# A minibinder against the helical face of an R3H domain-containing protein

An arginine stood out at the binding site, projecting from a target helix beside a strip of leucines and phenylalanines and surrounded by acidic side chains from the binder. The target was an R3H domain-containing protein from unclassified Candidatus Bipolaricaulota, and the binder was a helical miniprotein of 63 residues.

Target sequence: MDPKLLELGKGFLTELLRLAGEALTVEGYWEEDGLYLNLVGRPRRLPEEETQFRADLTRLVRLHLQRWVKRPPPVVVDLNGRWAARRRSLVELAREAAQRAMEEKHPIKLDPMPPDERRVIHLALAEFPGVRTYSVGQGPGRRVVIEPLG

Starting binder: MSKKISEKELKDLMEAGMSEDQFDVFIKLIESKDEEDQKALDFFLKLFKEAVEEYKKKKKKKK

Modelled complex:
């Protein structure tokens, strides 16, 4: 947990948003698995697709941090805490579905969801005993299947 | 669909206030063949396109 990397990430994002004409402030802190940068306020010019612009901002921050470290830590950019809240909800959903899949001894298909959400499910269950996961379908219909082992 | 920036567009961005840190990231994006980097480049250019347009409007008004 390097405090310089945190300040460098916050500073870069703050100045980028200021030049873009945004009145957002940047909160930042280290989490167990990476740097968390939360945009606070009401966006004016950011694109409508939140998942994509969060990913784009994440990539920009990581490229900036490469100036000081060869392999930057994972970075999450959030807007008003919405992704963090959604992520927690998805982890809970995943664990409940995995338990059901094991108890009922058949696969559980989750509702279709975007790739970043499906990744949360896959990661949440990577170490969950007794199940495996995979995605099926295409585009907006793509979803995670949770399958009991054995 | 990657998009290269012209020398004029780059000069306009620098005059509109792009910092050295932002320029460094921008160069890394232009040099990358990674699809996700190209998406981030498109996003970056979109953010600054409006800033450049506003800078140009102020410049015209002064004339």

However plausible they look, all the structures and binding effects described here were computed, and none was measured.

That arginine, the target's R59, formed salt bridges with the starting binder's D34 and D37. On binder helix 2, V25 and L29 lay against target L60 and L63, while D21 paired with target R67. Helix 3 laid F43, F44, L47 and F48 along the nonpolar surface that included target L16, L19, F53 and L60, and its E50 and E54 paired with target R45. Each variant was made from the running best and compared with it.

## Helix 2 and the nonpolar strip

The swap K28D, in binder helix 2, was predicted to be damaging. The lysine had rested against target L63 and donated a hydrogen bond to its backbone. Aspartate formed a salt bridge with target R67 instead, but it had neither the donor group nor the long aliphatic stem needed for the old contacts. A new charge pair with an arginine already engaged by binder D21 was probably poor compensation, and K28 stayed.

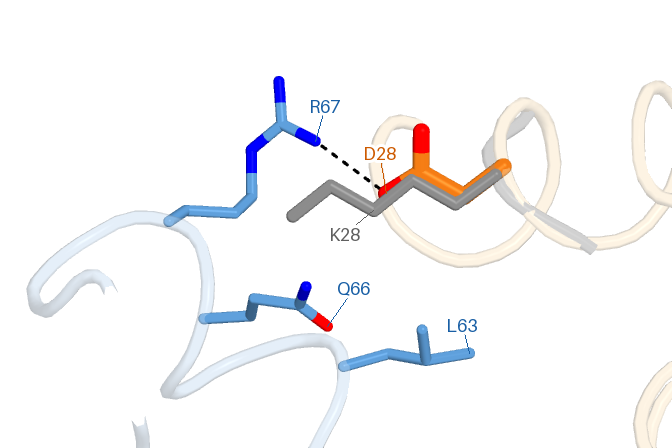
K28D beside target L63, Q66 and R67, with the old side chain in gray, the new one in orange and the target's residues in blue. The close-ups each come from a single predicted structure, whose polar contacts are dashed; the text follows the consensus of the predictions, so the two can differ.

L47F, in binder helix 3, came out behind in the prediction. Like the leucine, the phenylalanine touched target L16 and A20, and it also reached target L46. Elsewhere, however, binder V25 lost its contact with target L60. The larger, stiffer ring may have shifted the way the helices sat on the target, gaining surface locally at the expense of the overall fit. Leucine was retained.

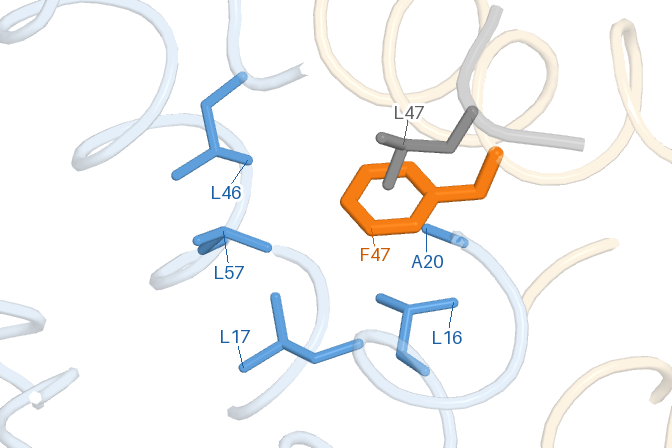
L47F among target L16, L17, A20, L46 and L57.

A variant combining Q22E in helix 2 with F43I in helix 3 was a far poorer predicted binder. Binder Q22 had only grazed target F12, E15, L16 and L19, whereas F43 had nestled among target P47, F53, D56, L57 and L60. The variant could not be placed reliably on the target, so its new contacts were unknown. Glutamate might have been repelled by target E15, and the β-branched isoleucine might have fitted poorly where the ring had been. The loss could not be assigned to either swap, and both were dropped.

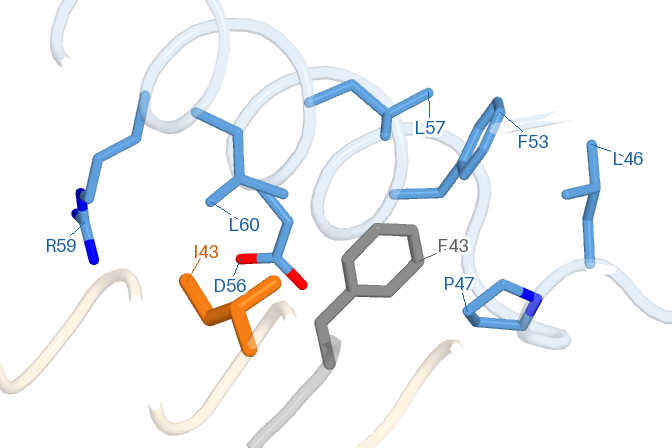
F43I with target L46, P47, F53, D56, L57, R59 and L60.

## The L19 patch, the R45 loop and the binder's tail

With E50F, further along binder helix 3, the modelled interface improved. The glutamate had formed a salt bridge with target R45. The phenylalanine lay against that same arginine and extended over target A20 and G21, although binder F48 lost touch with target L16. Small residues such as alanine and glycine leave room for a ring to approach, and covering them plausibly offered more than an exposed charge pair had. E50F entered the running best.

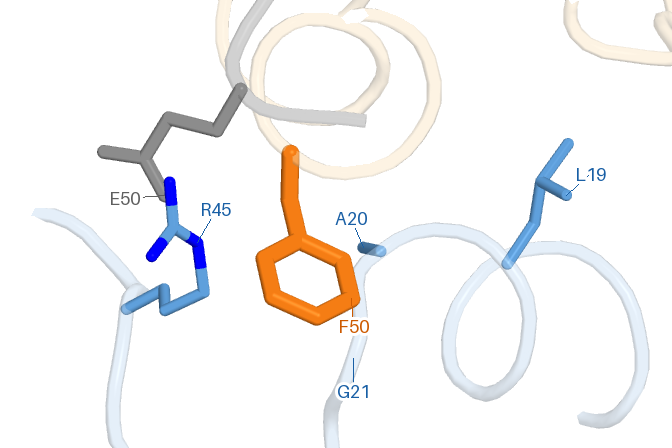
E50F next to target L19, A20, G21 and R45.

Q22M, in helix 2, was predicted to be tolerated, with no clear change either way. Methionine settled onto target F12, E15, L16 and L19, which glutamine had merely brushed, and binder F48 regained its contact with target L16. A flexible nonpolar chain seemed well matched to this mostly hydrophobic patch, so the contacts did not explain the lack of benefit. The running best kept Q22.

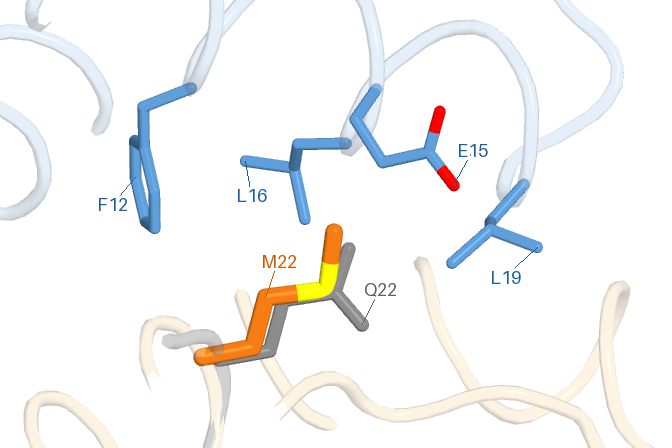
Q22M facing target F12, E15, L16 and L19.

F48M, in helix 3, brought a predicted gain. Both the old and the new side chain leaned on target L19, and no other contact changed, leaving no evident cause. One possibility was that the slimmer, more flexible methionine adapted better to the space beside that leucine. The swap was carried forward alongside E50F.

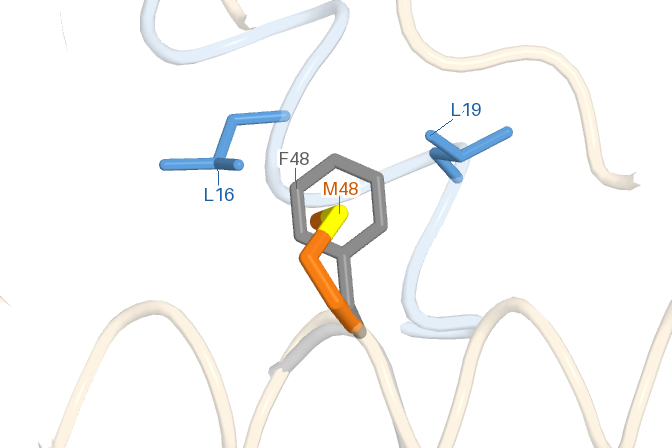
F48M near target L16 and L19.

K62A, near the C-terminal end of helix 3, left the prediction essentially unchanged. Neither lysine nor alanine made lasting contact with the target, so removing one charge from this lysine-rich tail apparently mattered little to the interface. The swap was not adopted.

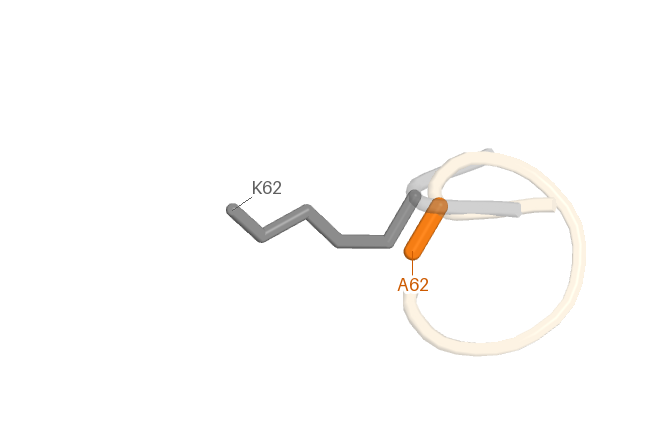
K62A on the binder, with no target residue near enough to be drawn.

The helix 3 swap M48I produced a poorer predicted binder. Isoleucine still touched target L19, and binder F50 gained a contact with target G21. Further along the helix, though, binder E53 and E54 lost their salt bridges to target R45, while binder K57 no longer sat close to that like charge. Isoleucine branches next to the backbone and adapts less readily within a helix than methionine, so it may have displaced this stretch enough to break the charge pairs. M48 remained.

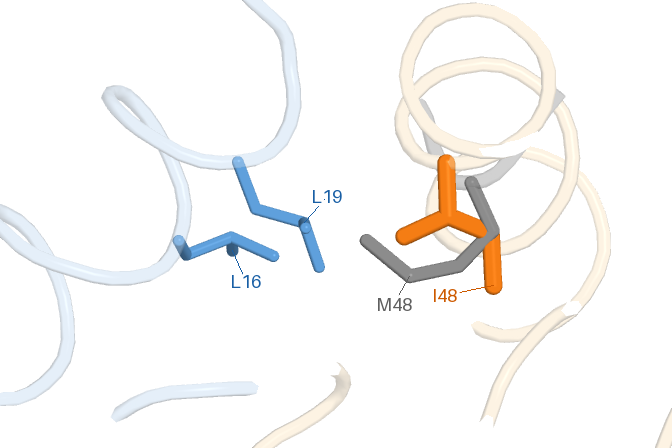
M48I alongside target L16 and L19.

## The arginines at the rim

E36D, early in binder helix 3, came out level in the prediction. In the running best, E36 had no persistent contact with the target, whereas the shorter aspartate lay against target R59 and formed a salt bridge with it. Binder D34 and D37 already served that arginine, and another acidic partner probably had little to add. The running best was unchanged.

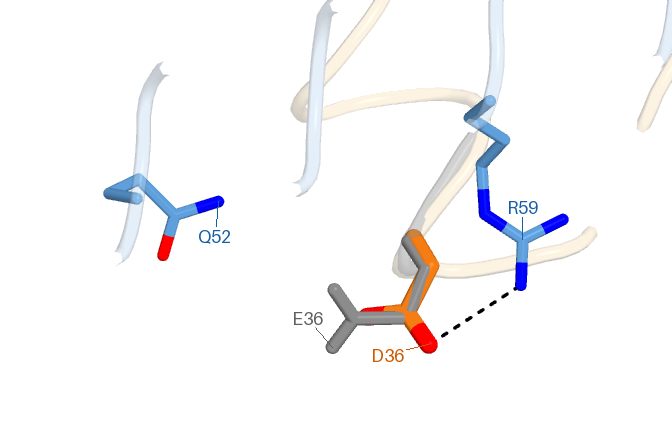
E36D with target Q52 and R59.

F50N, in helix 3, was predicted to be tolerated, with neither gain nor loss. The ring had rested on target A20 and R45. Asparagine gave up A20 but stayed against R45, hydrogen bonding to both its side chain and its backbone. Binder K46 also picked up target P47, and binder F43 exchanged target L46 for target E48. Hydrogen bonds from a neutral amide thus appeared able to stand in for aromatic packing at this loop. With no advantage to the swap, F50 stayed.

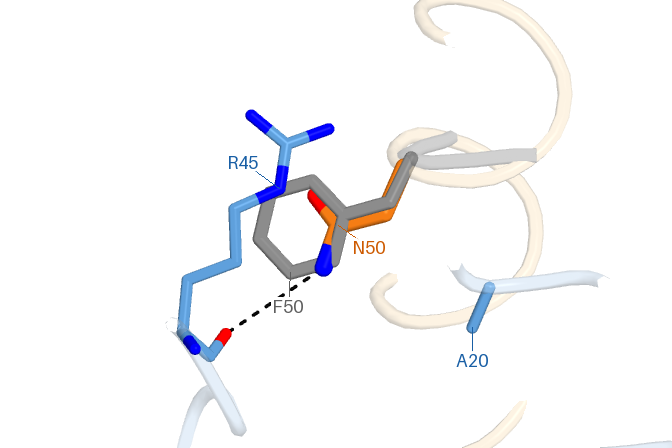
F50N beside target A20 and R45.

## The F53 and D56 pocket and the F12 patch

With F43K, in helix 3, the modelled interface deteriorated severely. The phenylalanine had been surrounded by target L46, P47, F53, D56, L57 and L60, and with lysine no dependable bound arrangement emerged. Target D56 offered a possible charge partner, but most of the pocket was nonpolar, and stripping water from a charged amine there was probably too costly. As a single swap, this variant showed how sensitive the prediction was to position 43. It was discarded.

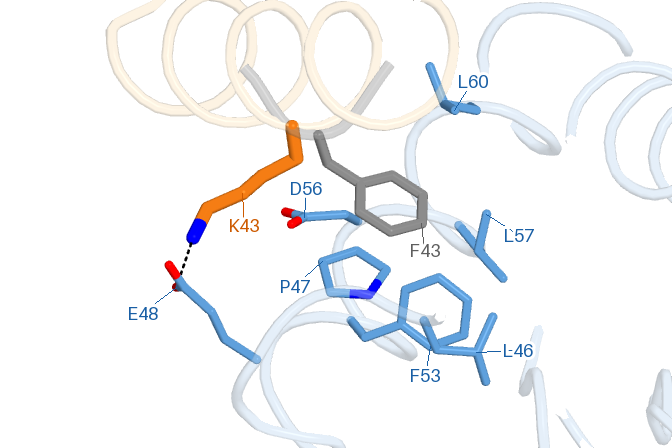
F43K among target L46, P47, E48, F53, D56, L57 and L60.

Pairing Q22M in helix 2 with E36K in helix 3 made no appreciable difference to predicted binding. Methionine made fuller contact than glutamine with target E15, L16 and L19, while binder M48 lost its hold on L19. Binder position 36 had no stable target partner with either charge. The methionines may simply have traded places on that leucine, although opposing effects of the two swaps could not be excluded. Neither was taken forward from this variant.

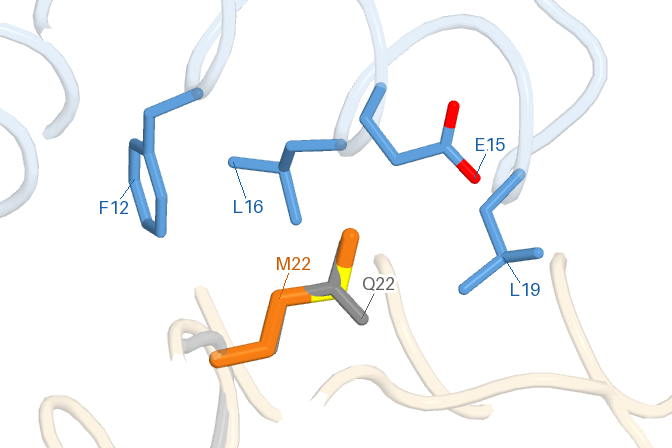
Q22M shown with target F12, E15, L16 and L19.

A16G in helix 1, together with F43M in helix 3, led to a predicted loss. Glycine gave up the alanine's faint contact with target L19. Methionine kept target P47, F53 and D56 but did not reach L46, L57 or L60. Binder F50 gained target G21, yet M48 parted from target L19, and E53 and E54 lost their salt bridges to target R45. A less completely filled pocket could have been responsible, as could a helix loosened by glycine. Both swaps were set aside.

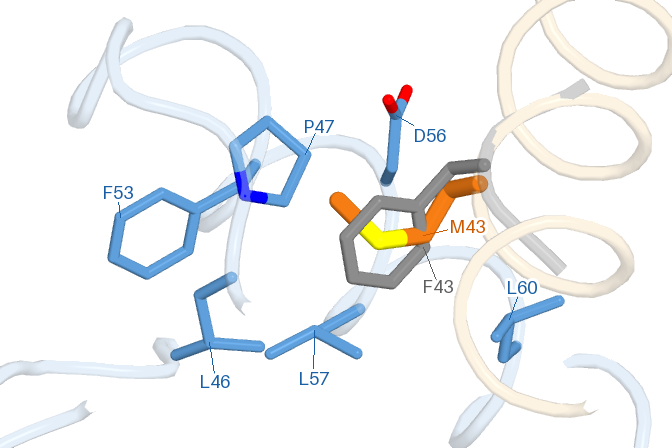
F43M with target L46, P47, F53, D56, L57 and L60.

The combination of Q22M in helix 2 and F43T in helix 3 was predicted to be advantageous. M22 covered target F12, E15, L16 and L19, where glutamine had made only glancing contact. Of the ring's former neighbors, T43 touched just target F53 and D56, but its hydroxyl formed a hydrogen bond with D56. Binder K46 now lay against target P47, hydrogen bonded to its backbone and formed a salt bridge with target E48. Binder M48 lost target L19, and binder K57 was no longer near the like charge of target R45.

A small polar residue may have satisfied D56 while letting the target's loop approach binder K46. The earlier neutral variants containing Q22M pointed to a role for threonine, but F43T was never tried alone, so the credit belonged to the pair. Both swaps joined E50F and F48M in the running best.

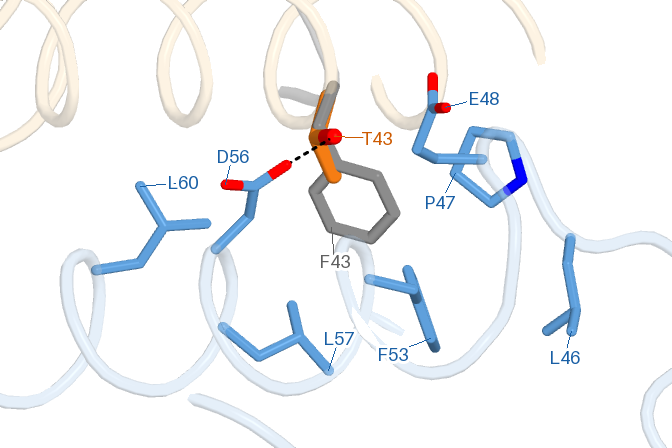
F43T amid target L46, P47, E48, F53, D56, L57 and L60.

## The far half of helix 3 and the loop after helix 1

K58R, toward the end of binder helix 3, was neutral in the prediction. The swap preserved the positive charge, and neither side chain engaged the target consistently, as expected of a position beyond the binding face. K58 was left in place.

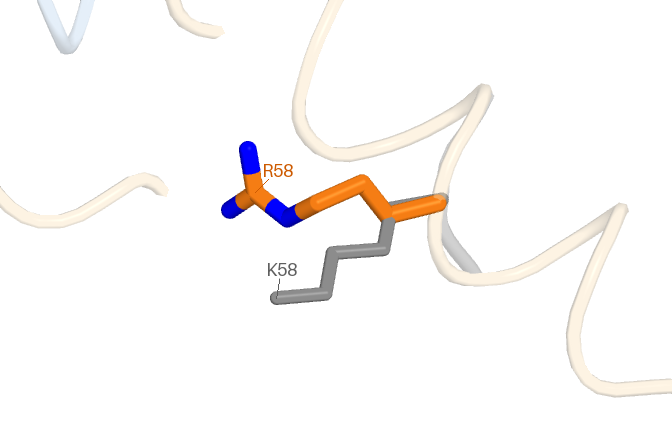
K58R on the binder, with no target residue within drawing distance.

F50E, which restored the starting residue in helix 3, came out far behind in the prediction. The ring had covered target A20, R45 and P47, whereas the glutamate only skimmed R45 and did not recover its original salt bridge. Binder M22 lost target L19, and binder K28 and K46 lost their hydrogen bonds to the backbones of target L63 and P47, respectively. New hydrogen bonds from binder S19 to target E15 and a salt bridge from binder D24 to target R67 did not make up the difference.

Such widespread changes suggested that the whole binder had shifted. Since asparagine had been tolerated here in an earlier background, the trouble may have been the negative charge, close to binder E53 and E54, as much as the missing ring. F50 was retained.

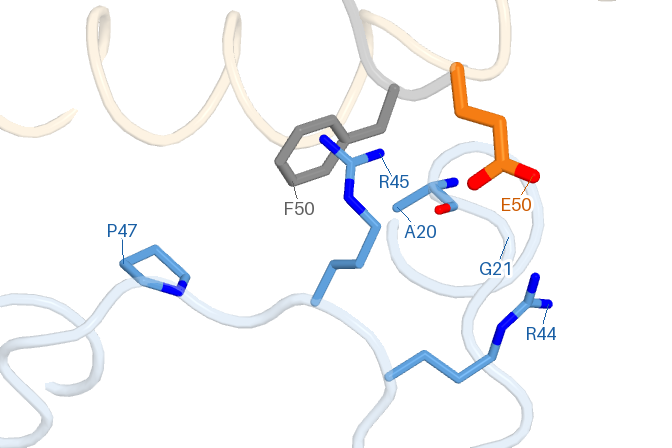
F50E near target A20, G21, R44, R45 and P47.

G17M, in the loop after binder helix 1, was predicted to be damaging. Glycine had been marginally in touch with target L19, and methionine found no lasting partner. Binder M22 lost target L19, V25 lost target L63, and K46 lost its hydrogen bond to the backbone of target P47. In exchange, binder E20 paired with target R67, A40 met target L60, and the backbone of F50 hydrogen bonded to target R45. Glycine permits turns that other residues strain to make, so replacing it may have altered the set of the helices. G17 stayed.

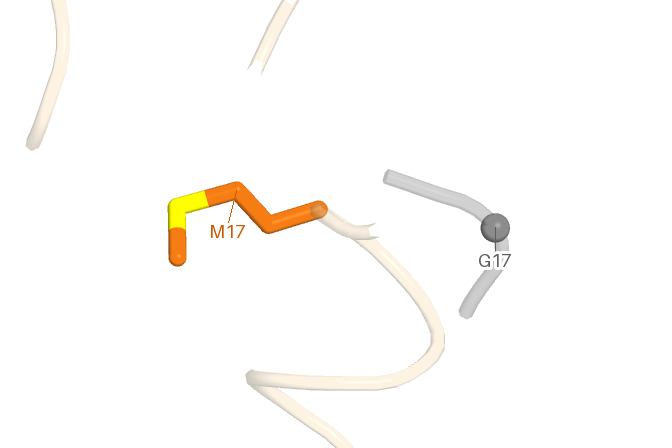
G17M with the old binder laid onto the new pose and no target residue close enough to be drawn.

## The whole interface

The best design overall carried Q22M, F43T, F48M and E50F. It was a far better predicted binder than the starting design, and its interface was modelled with confidence.

Final binder: MSKKISEKELKDLMEAGMSEDMFDVFIKLIESKDEEDQKALDTFLKLMKFAVEEYKKKKKKKK

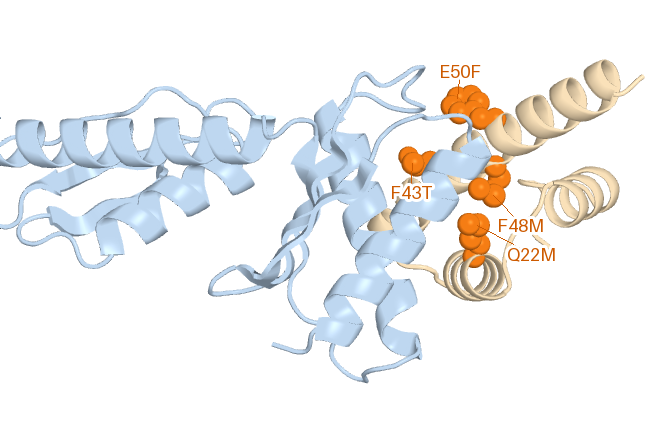
The whole final complex, with the target in pale blue, the binder in pale orange and the side chains that differ from the start as orange spheres.

The predictions favored a nonpolar center, in which binder M22, V25, L29, F44 and L47 covered target F12, L16, L19, L60 and L63. Around it lay complementary charges: binder D21 met target R67, D34 and D37 met target R59, E53 and E54 met the target's R44 and R45 loop, and K46 met target E48. Many of these positions were never varied, so their importance rested on modelled contacts alone.

Among the varied positions, 43 and 50 were involved in the largest predicted effects. At 43, the predictions favored a threonine able to hydrogen bond to target D56, in company with M22, and a pocket-filling phenylalanine was the next best option. At 50, they favored an uncharged side chain lying against target R45, either an aromatic ring or a hydrogen-bonding amide. They also preferred lysine at 28, leucine at 47, glycine at 17 and methionine at 48, although M48 had no steady target contact in the final model.

The swaps to avoid, as far as the predictions went, were lysine at 43, an acid at 28 or 50, a ring at 47, isoleucine at 48 and methionine in place of the loop glycine. Isoleucine and methionine at 43 remained suspect, having appeared only in pairs that came out behind. Changes at 36, 58 and 62 offered no predicted benefit, and an added salt bridge or extra nonpolar contact was not enough in itself to make a better predicted binder.